Design review of a minibinder against an FtrD-like protein

The target is the membrane iron-sulfur containing protein FtrD-like domain-containing protein from a Peptococcaceae bacterium, or possibly one domain of it.

Target sequence: MSSGGELIINKEDITKTASFYPYESNGTYMEIIAVRANDDTVRTALNTCQVCYSSGRGYYEQLGDVLICNNCGNQFTIDQIEKIKGGCNPVPILDDMKTENDDQIAINAESLAAFEPLFANWKR

Starting binder sequence: GNHYHYLNPKPMSFDQFEEFAEDLMTPEEAREVMRLIREVIGAGGVSSRRALRRLRRYVRRAMKRNGYSENAADSFMDIIKVFIEHQ

A model of the two together, with the target as the first chain:
Amino acid sequence: MSSGGELIINKEDITKTASFYPYESNGTYMEIIAVRANDDTVRTALNTCQVCYSSGRGYYEQLGDVLICNNCGNQFTIDQIEKIKGGCNPVPILDDMKTENDDQIAINAESLAAFEPLFANWKR
Amino acid sequence: GNHYHYLNPKPMSFDQFEEFAEDLMTPEEAREVMRLIREVIGAGGVSSRRALRRLRRYVRRAMKRNGYSENAADSFMDIIKVFIEHQ
């Protein structure tokens, strides 16, 4: 489990089945979603959303090509990750939070630390 | 860039909170939510049962119209109550 530094994602490890990366930021446990979309890009997001995060059930599980929130039941396709702006979608990790080359995505530690409040009570 | 609306360590302005509500409902609905929030504040805050009930009812209906479950609306009401408490 990565802690306090950049979160490194090796793109060759990422398939259309979502990977949930554990990460620790200043003692706060969080999970980062990485999953391959139909256009062959790797999409990254938090395993929580800006609305449901405090419910204790505000995390996603995958069923086929959708992620489903355990609090609200809303479904989001893998192709929608990073591409839509909404209330209950997995919080996207966009270009200003990471660097990407052919082999790796490196997510900024400072960006992950800013998300700490979303993970205080997101999952029981 | 990237913007996300969450309350616990960072207070929002009224305009910022209205932008958050626009992620969940139409701009017209978000404006009405902000009006109802101000009614709760003016009535003494989250202990103002009648004003809070009107706000909760509207939020539930607006979010349902926009495809959200009651659990999502309840979660958003918890966020709204924290926003009100910080005013």

All structures and outcomes here are computed predictions rather than measurements, and real binding may differ.

Trial 1 makes the mutations Y68Q and S69A in the starting binder, and the result is predicted to bind much more weakly. Both positions lie in a loop, where Y68 rests against target C88 and S69 hydrogen bonds to the backbone of target C72. Glutamine gives up the aromatic ring and alanine the hydroxyl, so either loss could matter. The mutant cannot be placed reliably on the target, and the starting design remains the template, the best design so far, on which each trial builds.

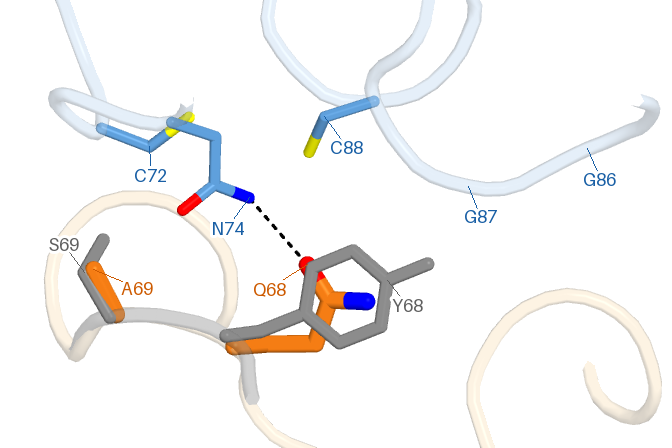
Y68Q and S69A near target C72, N74 and C88, with old side chains in gray, new ones in orange and target residues in blue. Only one of the repeated predictions is pictured each time, with dashes for its possible hydrogen bonds; the description keeps to bonds found in a majority of the models.

Trial 2 pairs D23E with N71M and is expected to reduce affinity sharply. In the binder's first helix, D23 hydrogen bonds to target Q50, forms a salt bridge with target K85, touches target G86 and shares a backbone hydrogen bond with target G87. The longer glutamate keeps only the Q50 bond. In the fourth helix, binder N71 hydrogen bonds to the backbone of the target's own N71, whereas methionine merely lies against that residue. Binder Y4 also loses contact with target V91. Both sites give up polar interactions, so the blame cannot be assigned to one.

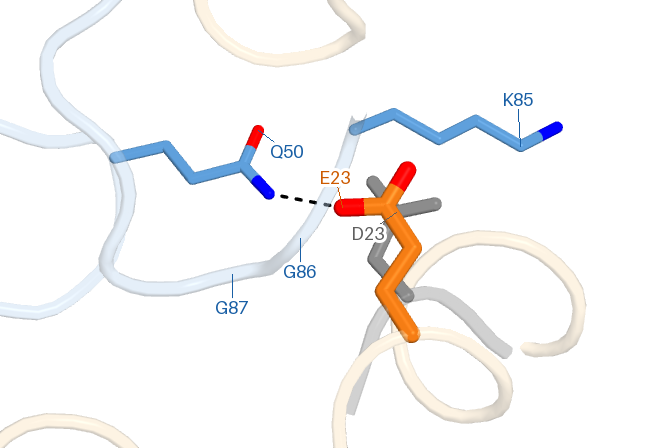
D23E with target Q50, K85, G86 and G87.

Trial 3, N71L alone, is predicted to bind more weakly than the template. Like methionine, leucine touches target N71 without bonding to its backbone, and binder Y4 again parts from target V91. Leucine is close to asparagine in size, which suggests that the amide's ability to hydrogen bond is what counts here.

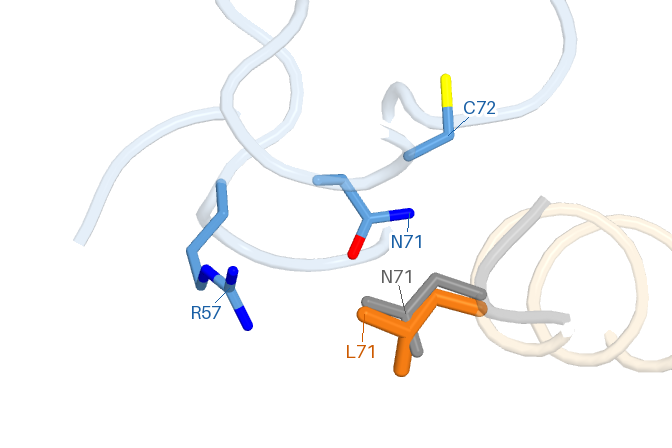
Binder mutation N71L with target R57, N71 and C72.

In trial 4, A72D and F76Y together are expected to reduce affinity greatly. On the fourth helix, A72 grazes target V51, N71, C72 and C88, and F76 only just reaches target V51. No dependable bound structure emerges for the mutant. A carboxylate in that confined spot would probably be costly to bury, although the added tyrosine hydroxyl may also contribute.

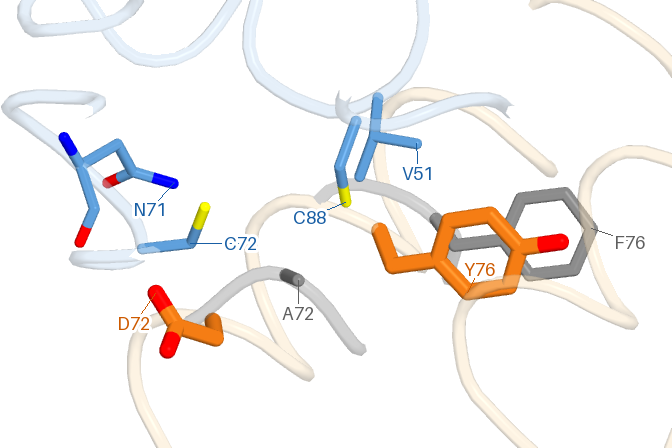
A72D and F76Y with target V51, N71, C72 and C88.

Trial 5 introduces L24F in the first helix, and weaker binding is predicted. Leucine sits against target V51 and G87. Phenylalanine keeps both and adds target Q50, while binder F76 settles against target V51. These gains do not explain the decline, though the ring may simply fit the space less comfortably.

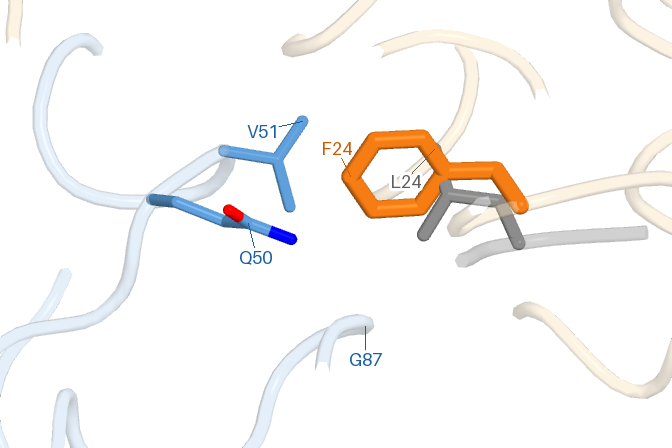
L24F with target Q50, V51 and G87.

Trial 6 makes S75A in the fourth helix, which is expected to enhance affinity. Serine touches target V51 and hydrogen bonds to target N71. Alanine keeps the V51 contact and gives up that bond, but its backbone now bonds to target S54, and binder N71 gains a backbone hydrogen bond to target N71. A small nonpolar side chain plausibly suits the neighboring valine and lets the helix seat better. S75A enters the template.

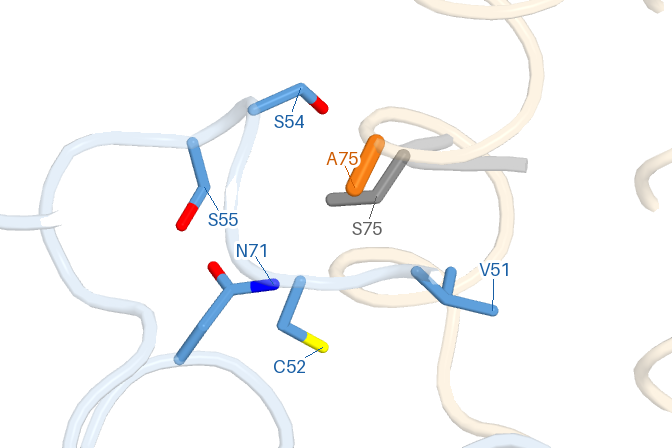
S75A with target V51, S54 and N71.

Trial 7 changes the same position with A75R and is predicted to bind far more weakly. The template's alanine lies against target V51 with its backbone bonded to target S54, while the arginine variant has no trustworthy placement. There is probably too little room for a long, charged side chain.

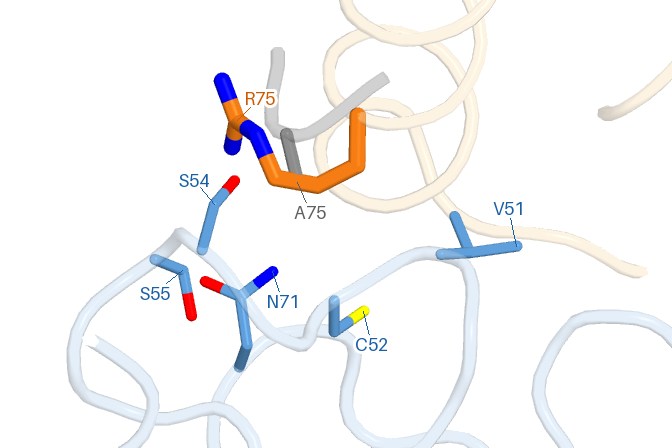
A75R with target V51, S54 and N71.

Trial 8 combines the loop mutations Y6N and S48N, giving a design predicted to bind more tightly. In the template, Y6 lies against target F115 and L118. N6 has no lasting contact, nor does position 48 before or after. The gains appear nearby in the binder's N-terminal loop, where H3 hydrogen bonds to target Q50, and H5 bonds to target D96 and touches target M97. Removing the tyrosine may free this loop to rearrange, but its effect is not separated from that of S48N. Both mutations are carried forward.

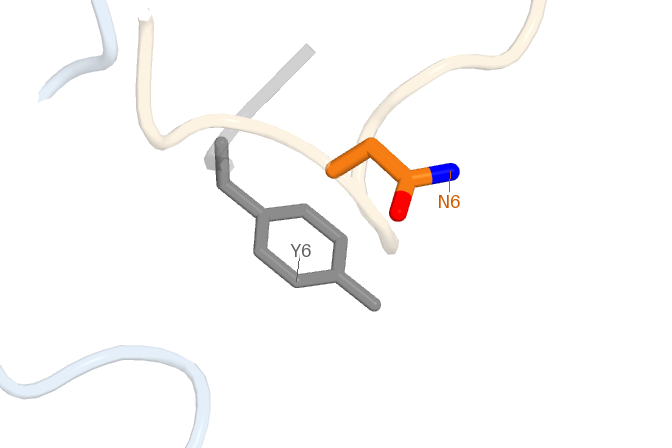
Y6N, with the old binder laid onto the new pose and no target residue near enough to draw.

Trial 9 brings together Y4F, P9A and F20L, with a large expected reduction in affinity. Y4 hydrogen bonds to target N89 and rests on target V91 and P92. Without the hydroxyl, F4 loses the bond and lies against target V91, F115 and L118. P9 brushes target Y53, whereas alanine makes no stable contact. In the first helix, F20 covers target Q50 and V51, but leucine reaches only Q50. Binder H3 and H5 also lose the contacts gained in trial 8. Any of these mutations could be responsible.

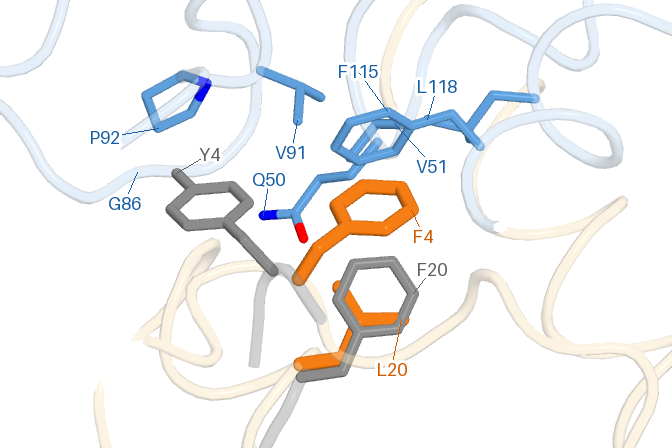
Y4F and F20L with target Q50, V51, V91, P92, F115 and L118.

With Y4E alone, trial 10 is predicted to bind much more weakly. Glutamate keeps none of tyrosine's contacts with target N89, V91 and P92, and binder H3 and H5 let go of target Q50, D96 and M97. The tyrosine appears to anchor the loop on a largely nonpolar patch that suits a carboxylate poorly.

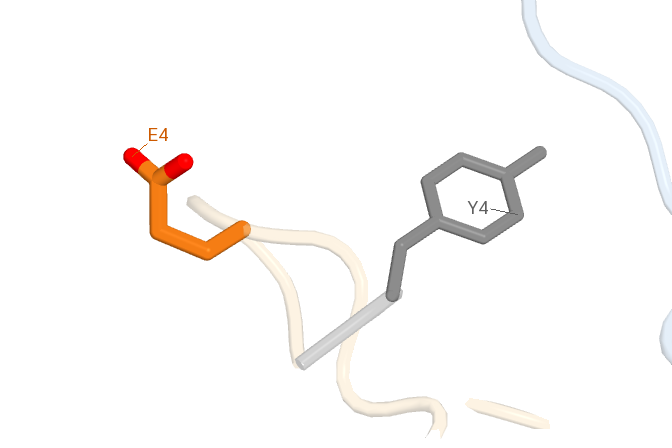
Y4E, with the old binder laid onto the new pose and no target residue near enough to draw.

Trial 11 makes L7E in the same loop and is expected to reduce affinity substantially. Leucine nestles among target Q50, V91 and L118, while glutamate finds no steady partner. The hydrogen bonds from binder H3, Y4 and H5 to target Q50, N89 and D96 disappear too. A negative charge here seems to dislodge much of the loop.

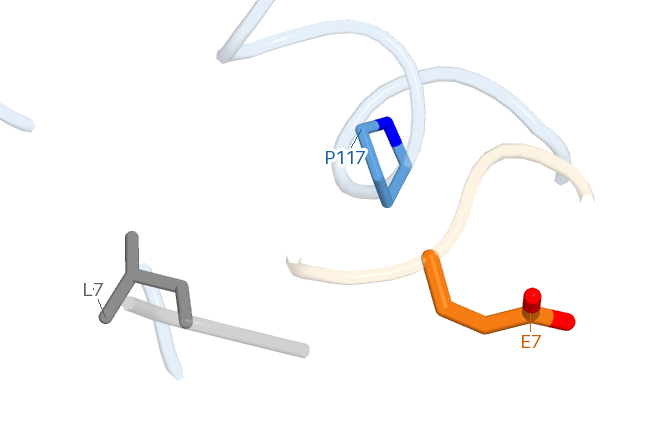
L7E near target P117, with the old binder laid onto the new pose.

For trial 12, which pairs L7V with P27E, the prediction is weaker binding. Valine touches target F115 and L118 but lacks leucine's contacts with target Q50 and V91, and binder H3 and H5 lose their hold on target Q50, D96 and M97. Position 27, in the second helix, makes no regular contact in either form. The shorter reach of valine is the likelier cause, though it is not tested alone.

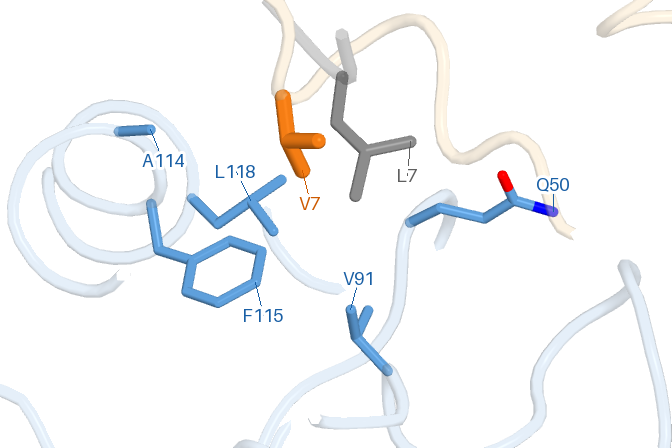
L7V with target Q50, V91, F115 and L118.

Trial 13 restores the starting serine with A75S, which is expected to reduce affinity. The hydrogen bond to target N71 returns, but the backbone bond to target S54 goes, as does the contact between binder I79 and that residue. This mirrors trial 6 and suggests that seating the helix against S54 is worth more than the serine's bond.

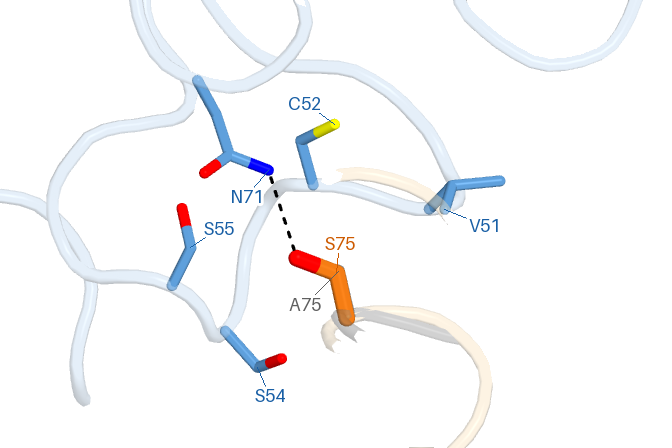
A75S with target V51, S54 and N71.

Trial 14 combines F20I and Y68R and is predicted to bind far more weakly. In the template, F20 spans target Q50 and V51, while Y68 lies along target G87 and C88 and hydrogen bonds to the G87 backbone. The mutant's position on the target is too uncertain to yield contacts. Losing either aromatic ring, or adding arginine's charge, could account for the result.

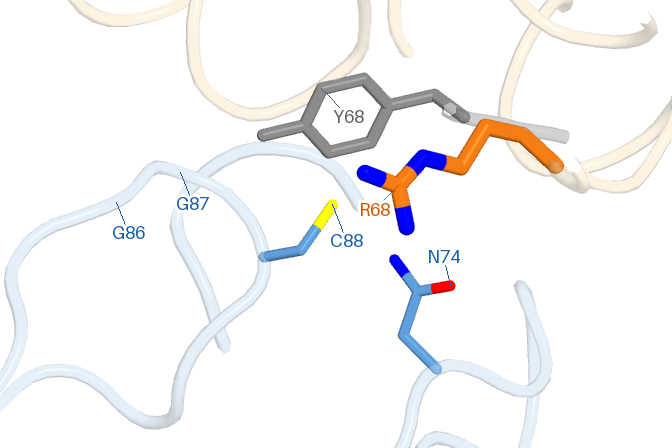
Y68R with target N74, G86, G87 and C88.

In trial 15, P11E, E18R and P27E together are expected to enhance affinity. They sit in a loop, the first helix and the second helix, respectively, and none consistently touches the target before or after. The only gain is between binder D23 and target G86, so the contacts explain little. Altered surface charge or backbone flexibility may help indirectly, and no single mutation can be credited. All three join the template.

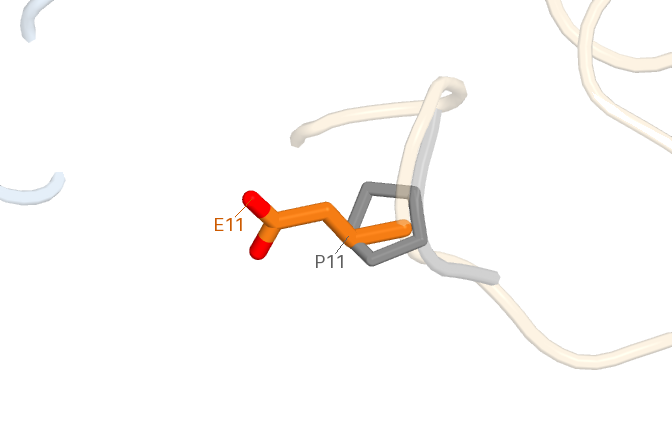
P11E, with no target residue near enough to draw.

Trial 16 makes N8E in the N-terminal loop, and much weaker binding is predicted. Both residues lean on target P117, so the differences lie elsewhere. Binder Y4 gains contact with target Q50 and binder S69 bonds to the backbone of target C72, but binder H3 and H5 lose their interactions with target Q50, D96 and M97. As at positions 4 and 7, glutamate appears to disturb the loop's arrangement.

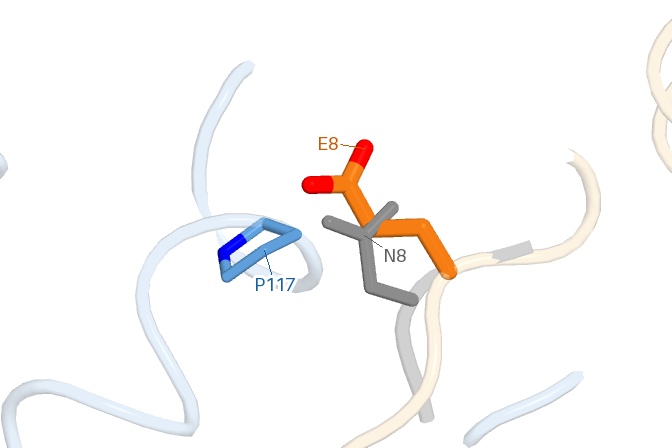
N8E with target P117.

Trial 17, L7R, is expected to leave affinity about unchanged. Leucine at this stage touches target Q50, V91, F115 and L118, and arginine exchanges that packing for a hydrogen bond to Q50. Binder Y4 gains contact with target Q50, and binder H5 switches its hydrogen bond from target D96 to the backbone of target S111. The bonds from binder H3 to target Q50 and from binder Y68 to target G87 are lost. Gains and losses seem to balance, so this position need not be strictly hydrophobic. The template keeps leucine.

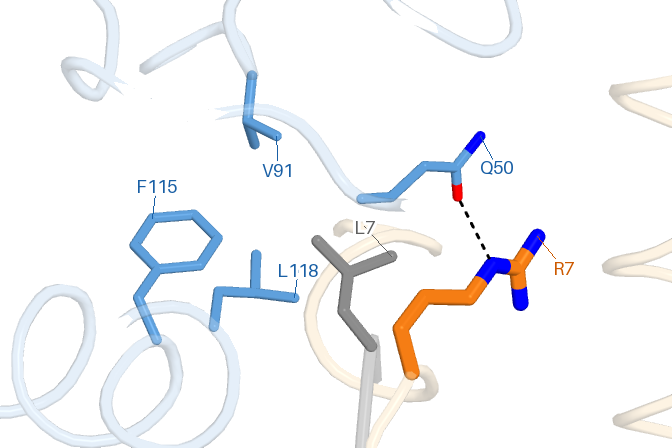
L7R with target Q50, V91, F115 and L118.

Trial 18 pairs F20H with Y68W and is predicted to bind more weakly. Histidine adds a hydrogen bond to target Q50 but loses phenylalanine's contact with target V51. Tryptophan stays against target G87 and C88 and reaches target N74, yet lacks tyrosine's bond to the G87 backbone. Binder D23 also leaves target G86. Aromatic rings at both sites are apparently not sufficient, though the individual effects remain unresolved.

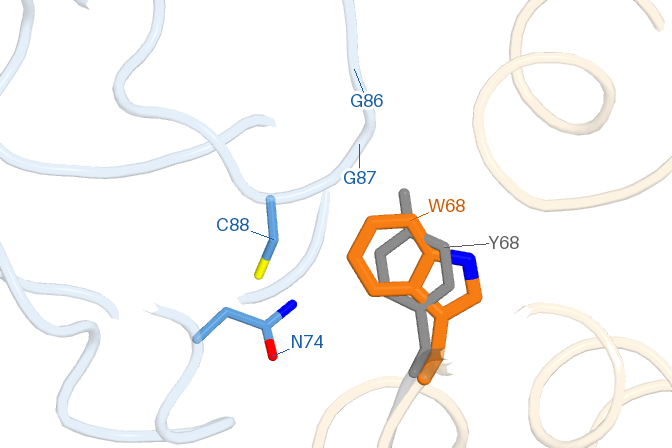
Y68W with target N74, G86, G87 and C88.

The best design overall is the template from trial 15, which carries Y6N, P11E, E18R, P27E, S48N and S75A and is predicted, with a confidently modelled interface, to bind much more tightly than the starting binder.

Final binder sequence: GNHYHNLNPKEMSFDQFREFAEDLMTEEEAREVMRLIREVIGAGGVSNRRALRRLRRYVRRAMKRNGYSENAADAFMDIIKVFIEHQ

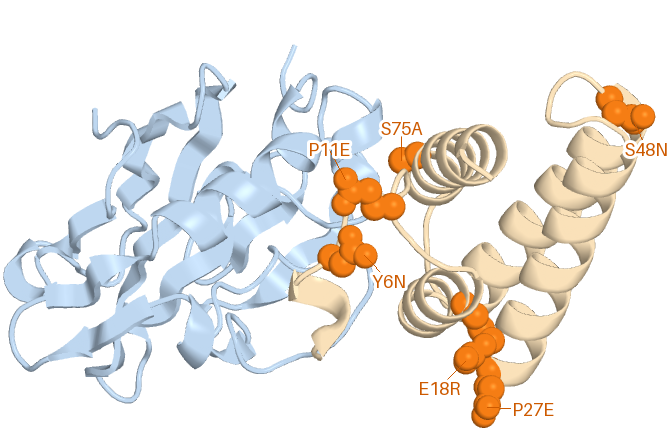
The whole final complex, with the target in pale blue, the binder in pale orange and side chains that differ from the start as orange spheres.

The predictions favor a binder that surrounds target V51 with well-fitted nonpolar side chains, here F20, L24, A75 and I79. The clearest evidence is at position 75, where alanine does better than serine and far better than arginine. At position 24, leucine is preferred to the bulkier phenylalanine. Around this center, the favored design hydrogen bonds from binder D23 to target Q50, from binder Y68 to the backbone of target G87, and from binder N71 to target N71. The preference for asparagine over leucine at 71 is shown directly, while the case for keeping binder F20, D23, Y68, A72 and F76 rests on combined mutations.

In the binder's N-terminal loop, the predictions favor tyrosine at position 4, against target N89, V91 and P92, and leucine at 7, against target V91, F115 and L118, with arginine an even trade. Asparagine at 8 meets target P117, while binder H3 reaches target Q50 and binder H5 reaches target D96 and M97. The changes to avoid are glutamate at binder positions 4, 7 or 8, extra bulk facing target V51, and a nonpolar replacement for binder N71. Positions outside the interface also deserve attention, since changing a group of them improves predicted affinity.